Mutations in a nanobody designed against peptidylprolyl isomerase

The target is a peptidylprolyl isomerase: KSPMIGDRVYVHYTGRLLNGKKFDSSLDRKEPFVFNVGKGQVIKAWDIGVCSMLKGEVCLMLCKPEYAYGSSGSPPKVPPNATLVFEKMVGL

The starting nanobody, numbered sequentially like the target, is: DVQLQESGGGSVQAGGSLTLSCTASGLIASRYDMGWYRQAPGKERELIATIDSDGDIYYKDSVQGRFIITRDNTGDNTKSTVTLQMNRLKPEDTAVYYCNTRRILVARDTWGQGTRVTVSS

In silico complex, binder last:
């Protein structure tokens, strides 16, 4: 069962640059990241990608910069034009 | 909602120093990055310095070595104050300076009202 637009979702994830360097993880905070799908609350890749996941599914998501932080990046953690890799698990 | 309060702007002669301050509240301070942007008349707003939630720092090349960003989280992790010490100021540093908070993955940043810095020769 996949989330629908507007659903409140709870996601555990680890985000890495292509060189393998971790830039963020919900596991380090010991709590999931929570948002409403399709509402522009998160980077584009996440609004798109979470809708295709099943509850409890673990997936790897490759995010081109156009769907993430673009040419600006989010320094210091995310450089300009970075492709990102997220390992994600959607909960209840 | 996150609230930002900026202070510290003003006028100085070239070579002088100013310190800007910004206090963010209404947040879990350890989860947010903080930074400073500036916008000169007729120019695009540009990022000049950030300090992330882990304490890692970025500086734009044109301010590296002259500007120092520091951060102090208080109020049992509910407030964060970021300070920008601006040294050896040049006329090119004249701009409105904006405090910014962001959280990675979150699409929307929060912006301060801006504080004007004028550097005369």

Nothing here is measured; all structures and effects on binding are computed predictions.

Round 1 gives the binder serine in place of Asp56 and methionine in place of Tyr58, both in CDR2. Asp56 grazes target Pro76, while Tyr58 rests against Pro75 and Pro76. Once these mutations are made, the predicted interaction is severely undermined, and the starting design remains the running best. The variant cannot be placed reliably on the target. An aromatic ring may suit the prolines better than flexible methionine, although either mutation could be responsible.

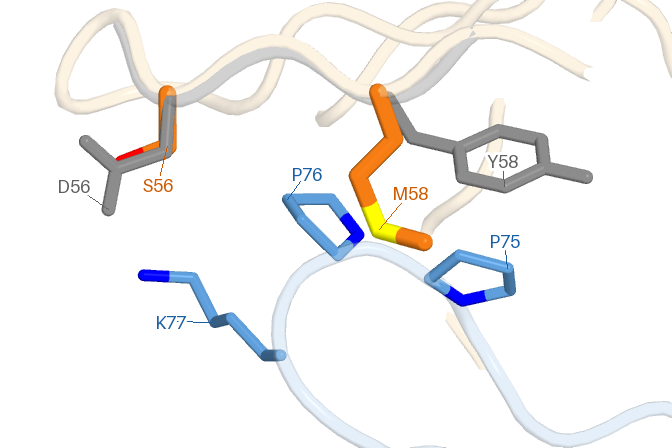
Ser56 and Met58 overlaid on the earlier pose near target Pro75, Pro76 and Lys77, with old side chains gray, new ones orange and target residues blue. The close-ups each come from a single predicted structure, whose polar contacts are dashed; the description keeps to bonds found in a majority of the models.

Round 2 puts arginine in place of Ile104 and valine in place of Ala107, in CDR3. Ile104 touches target Phe23, Asp24 and Tyr69; Ala107 touches target Val42 and shares a backbone hydrogen bond with Gln41. The variant is predicted to bind better than the running best and replaces it. Arg104 forms a salt bridge with Asp24 and a hydrogen bond to the Phe23 backbone, while Val107 keeps alanine's contacts and adds packing against Gln41. Both polar pairing and fuller packing may contribute.

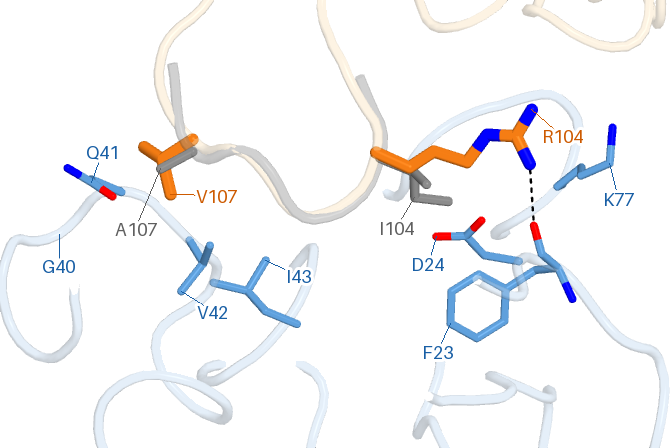
Arg104 and Val107 with target Phe23, Asp24, Gln41 and Val42.

Round 3 tries serine in place of Arg31 in CDR1 and isoleucine in place of Leu105 in CDR3. Arg31 forms a salt bridge with target Glu31. Leu105 sits among target Tyr13, Phe33, Ile43, Trp46 and Phe86, its backbone hydrogen-bonded to Ile43 and Tyr69. The complex is predicted to be far looser, and the pair is dropped. No dependable binding geometry emerges. Isoleucine, which branches nearer the backbone, may fit this aromatic pocket poorly, but the lost charge could also matter.

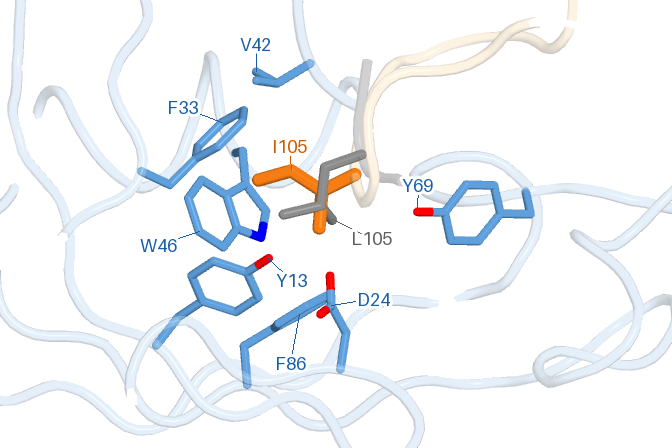
Isoleucine in place of Leu105, with target Tyr13, Phe33, Trp46 and Phe86.

Round 4 puts isoleucine in place of Arg104 and leucine in place of Val107. The arginine engages target Phe23 and Asp24, and the valine Gln41 and Val42. The variant shows a large loss of predicted affinity and is discarded. Its placement is uncertain. Reverting position 104 removes a salt bridge, but the starting design docks with isoleucine there, which suggests that leucine is too bulky at 107.

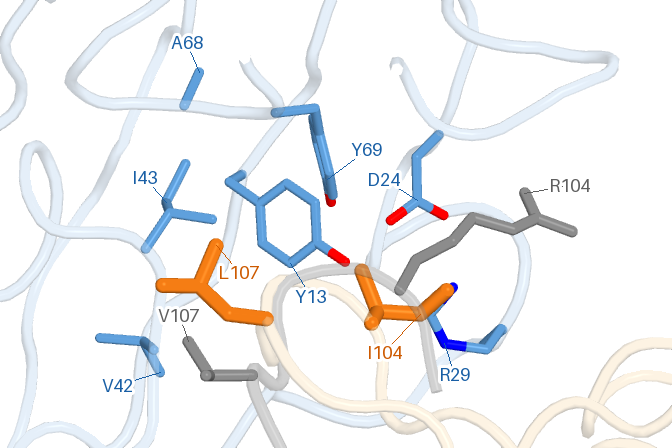
Ile104 and Leu107 with target Asp24, Val42, Ile43 and Tyr69.

Round 5 introduces serine in place of Thr50 and glutamate in place of Asp52, in CDR2. Thr50 brushes target Pro75 and Pro76; Asp52 lies against Pro76 and forms a salt bridge with Lys77. The mutations leave predicted affinity about the same, and the running best stands. Ser50 skims Pro76, Glu52 touches Lys77 without a salt bridge, and binder Arg104 loses its bonds to Phe23 and Asp24. New packing, of binder Leu47 against Pro76 and binder Asp56 against Lys77, may compensate.

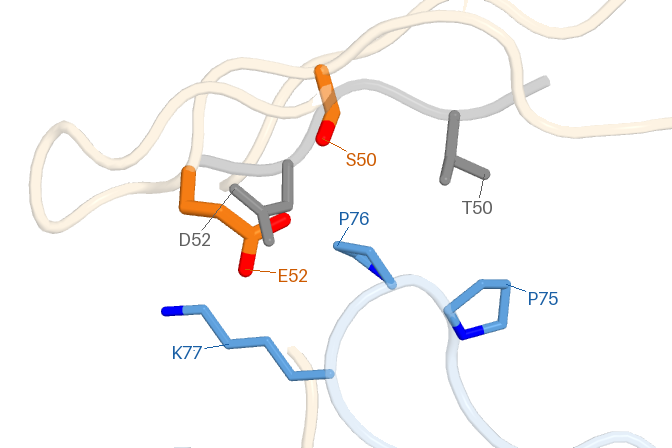
Ser50 and Glu52 with target Pro75, Pro76 and Lys77.

Round 6 sets tyrosine in place of Leu105, which fills the target's aromatic pocket, and leucine in place of Val107, which lies along target Gln41 and Val42. The variant is predicted to associate far less readily than the running best and is set aside. It has no well-defined bound position. Tyrosine may overfill the pocket, although Leu107, shared with round 4, could account for the loss too.

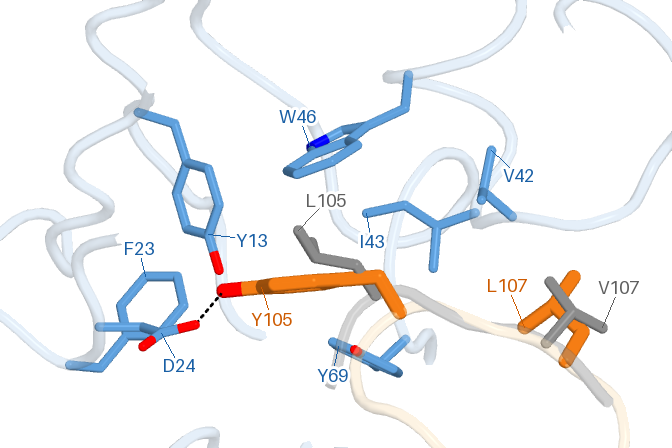
Tyr105 and Leu107 with target Tyr13, Val42, Ile43 and Trp46.

Round 7 puts leucine in place of Arg31 and glutamine in place of Asp56. In the running best, these residues form salt bridges with target Glu31 and Lys77, respectively. Once both are changed, the modelled interaction is greatly weakened, and neither mutation is kept. The new contacts cannot be assigned with confidence. Removing complementary charges from two loops at once is a plausible cause.

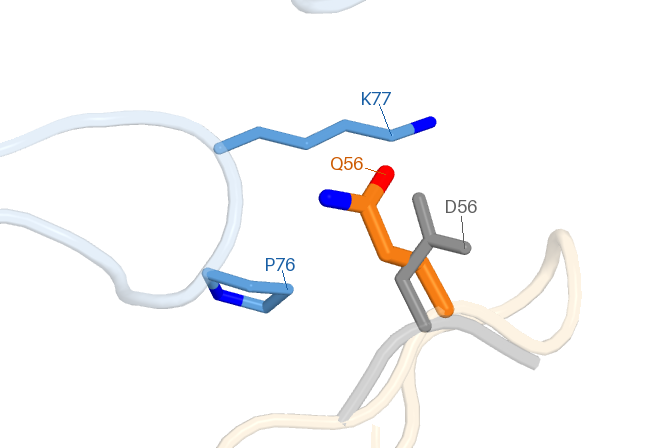
Glutamine in place of Asp56, with target Pro76 and Lys77.

Round 8 combines glutamine in place of Asp56, a partner of target Lys77, with lysine in place of Leu105, the pocket residue. Against the running best, predicted binding is far worse, and the variant is dropped. Again no trustworthy pose results. Burying a charge among hydrophobic side chains is probably costly, though Gln56 is shared with round 7 and may contribute.

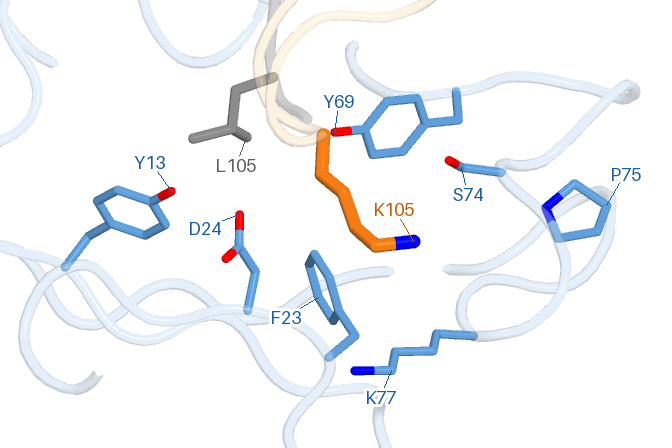
Lysine in place of Leu105, with target Tyr13, Phe23, Asp24 and Tyr69.

Round 9 tries isoleucine in place of Thr50 and glutamate in place of Asp109. Thr50 only brushes target Pro75 and Pro76, and Asp109, in CDR3, has no lasting target contact. The complex is predicted to be tighter, and this design becomes the running best. Ile50 now presses against Pro75, while Glu109 finds no partner. Binder Arg103 also loses an unfavorable approach to target Arg29. Better nonpolar coverage of the proline is a likely reason, although the mutations are not tested separately.

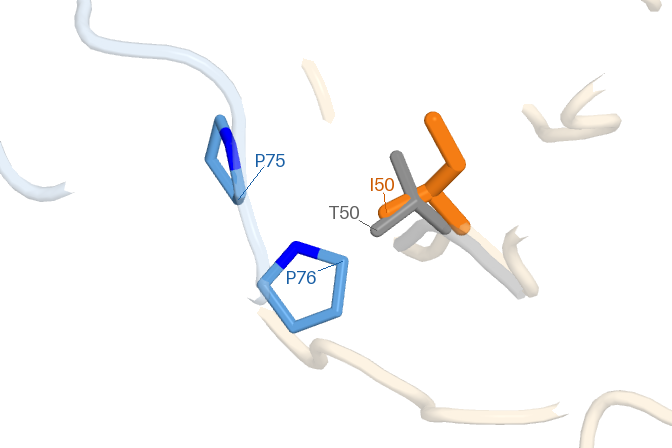
Isoleucine in place of Thr50, with target Pro75 and Pro76.

Round 10 introduces phenylalanine in place of Asp33 in CDR1 and alanine in place of Arg108 in CDR3. Neither original residue touches the target consistently. The result is a large loss of predicted affinity, so the running best is unchanged. Binder Phe33 just reaches target Ser74 and Pro75, Ala108 remains unengaged, and Arg104 gains packing against target Phe23. These contacts do not explain the loss.

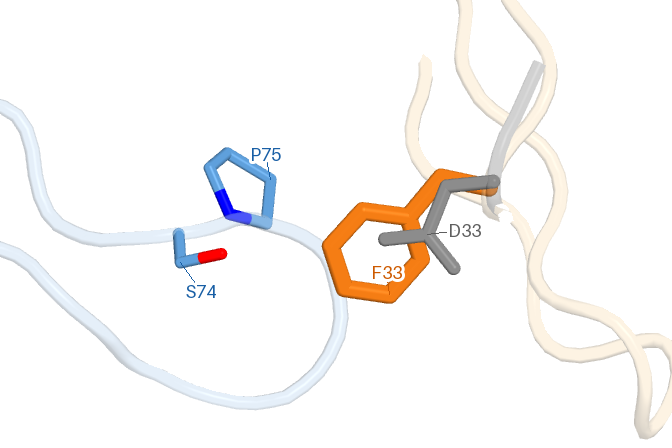
Phenylalanine in place of binder Asp33, with target Ser74 and Pro75.

Round 11 pairs phenylalanine in place of Asp33 with tryptophan in place of Tyr58. The aspartate has no stable target partner, and the tyrosine covers target Pro75 and Pro76. The mutations sharply compromise predicted affinity and are not retained. Trp58 covers the same prolines and binder Phe33 meets Pro76, but Arg104 loses its hydrogen bond to target Phe23. The mutation shared with round 10 suggests that phenylalanine at 33 is unfavorable in this background.

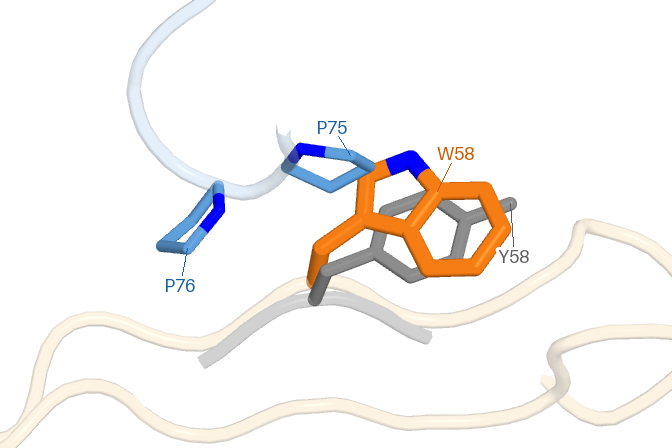
Tryptophan in place of Tyr58, with target Pro75 and Pro76.

Round 12 puts aspartate in place of Ile28, a CDR1 residue without persistent target contact, and tryptophan in place of Tyr58, over the target prolines. The variant is expected to associate about as readily as the running best, which is retained. Binder Asp28 gains no partner, Trp58 keeps both proline contacts, and Arg31 comes against the like-charged target Arg29. Either aromatic ring seems acceptable at 58, pointing to position 33 as the difficulty in round 11.

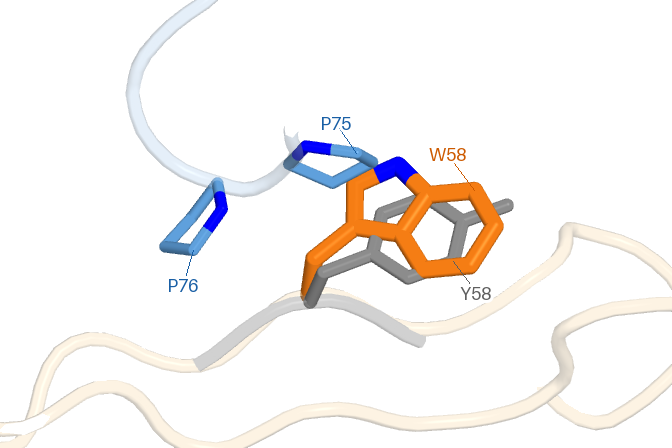
Target Pro75 and Pro76 beside tryptophan in place of Tyr58.

Round 13 combines phenylalanine in place of Asp33, still unengaged, with glutamine in place of Arg104. The arginine bonds to target Phe23 and Asp24 but lies near the positive Arg29 and Lys77. Once these mutations are made, the predicted interaction is strengthened, and both are carried forward. Gln104 nestles against target Phe23, Asp24 and Tyr69 and hydrogen-bonds to Tyr69 and Ser74; binder Phe33 lightly touches Ser74 and the prolines. Neutral glutamine plausibly supplies polar bonds without charge repulsion. The effect of phenylalanine may depend on the residue at 104, and its own benefit is unproven.

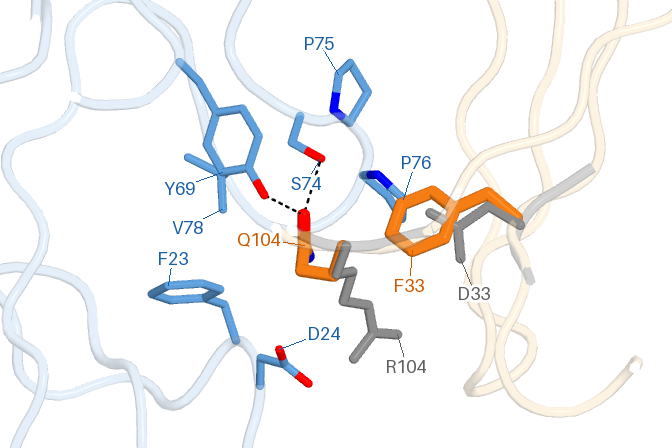
Binder Gln104 and Phe33 with target Phe23, Asp24, Tyr69, Ser74 and Pro75.

Round 14 sets tryptophan in place of Asp54 and valine in place of Ile57, in CDR2. Asp54 forms a salt bridge with target Lys77, and Ile57 grazes Pro76. Predicted binding is far worse than for the running best, which stays. Trp54 scarcely reaches target Asp28 and Lys77, Val57 still grazes Pro76, and Gln104 loses its packing against target Phe23. Trading a charge pair for a poorly seated ring probably explains much of the decline.

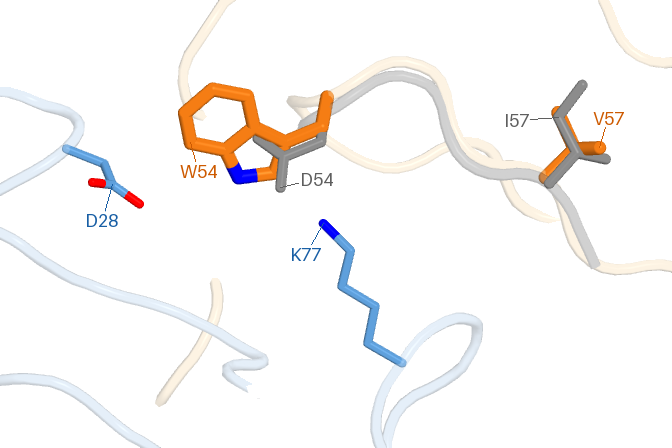
Trp54 and Val57 with target Asp28 and Lys77.

Round 15 gives the binder tyrosine in place of Phe33 and leucine in place of Gln104. The phenylalanine skims target Ser74 through Pro76, and the glutamine hydrogen-bonds to Tyr69 and Ser74. The complex is predicted to be much looser, and the pair is discarded. Tyr33 makes only glancing contacts, Leu104 touches Asp24 and Tyr69 without hydrogen bonds, and binder Ile50 loses its packing against Pro75. The outcome fits a preference for a polar side chain at 104, though tyrosine may also disturb the fit.

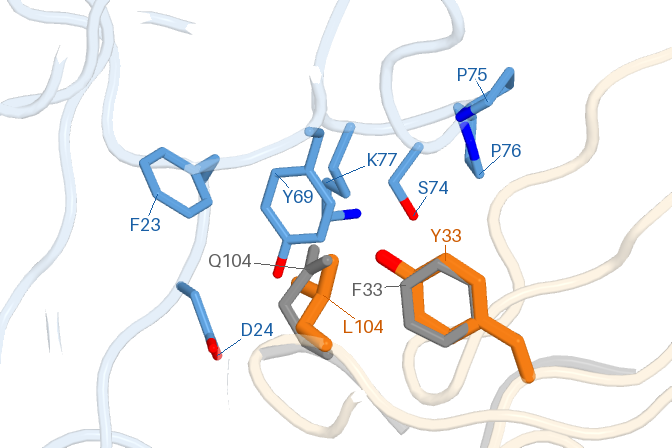
Tyr33 and Leu104 with target Asp24, Tyr69, Ser74 and Pro75.

Round 16 puts histidine in place of Val106, which touches target Phe33, and asparagine in place of Val107, which lies along target Gln41 and Val42. These CDR3 mutations reduce predicted affinity and are not kept. His106 still meets Phe33, and Asn107 adds hydrogen bonds to the target backbone at Gly40 and Val42. The contacts alone do not account for the decline; stripping water from two polar side chains may cost more than the new bonds return.

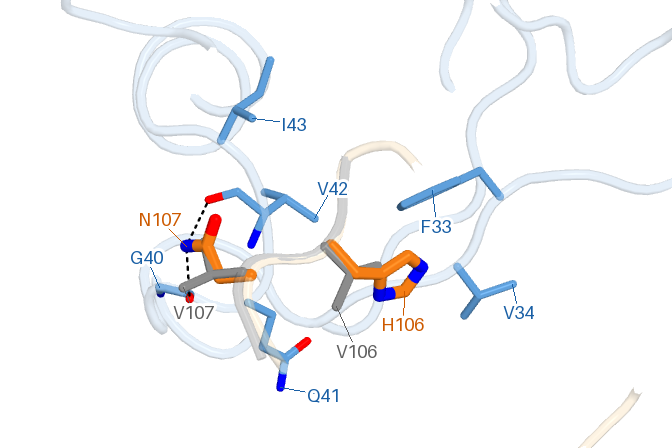
His106 and Asn107 with target Phe33, Gly40, Gln41 and Val42.

The best design overall comes from round 13 and carries Phe33, Ile50, Gln104, Val107 and Glu109. It has a confidently modelled interface and is predicted to bind far better than the starting nanobody. Its sequence is: DVQLQESGGGSVQAGGSLTLSCTASGLIASRYFMGWYRQAPGKERELIAIIDSDGDIYYKDSVQGRFIITRDNTGDNTKSTVTLQMNRLKPEDTAVYYCNTRRQLVVRETWGQGTRVTVSS

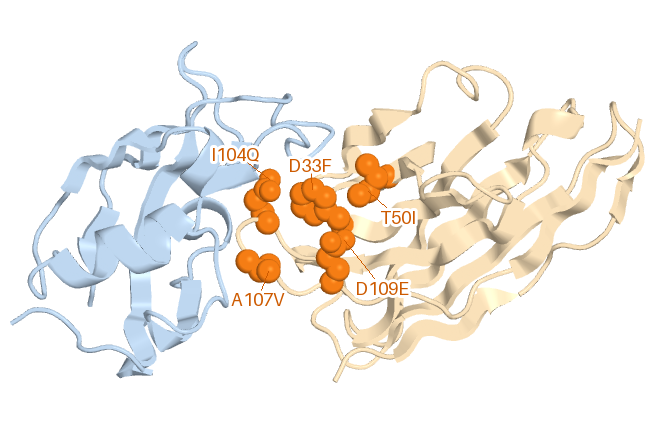
The final complex, with the target pale blue, the binder pale orange and side chains that differ from the start as orange spheres.

The predictions favor a binder whose CDR3 seats Leu105 in the target's aromatic pocket and hydrogen-bonds through its backbone to target Gln41 and Ile43. Beside that leucine, they favor a hydrogen-bonding side chain at 104, with glutamine in the best design, and compact, nonpolar valines at 106 and 107. Target Pro75 and Pro76 appear to suit isoleucine at binder position 50 and an aromatic ring at 58. Charge pairs complete the interface: binder Asp52, Asp54 and Asp56 with target Lys77, and binder Arg31 with target Glu31. Although paired mutations leave individual effects uncertain, the predictions argue against reshaping or charging residue 105, placing leucine at 107, making 104 purely hydrophobic, or removing the charges at 31, 54 and 56.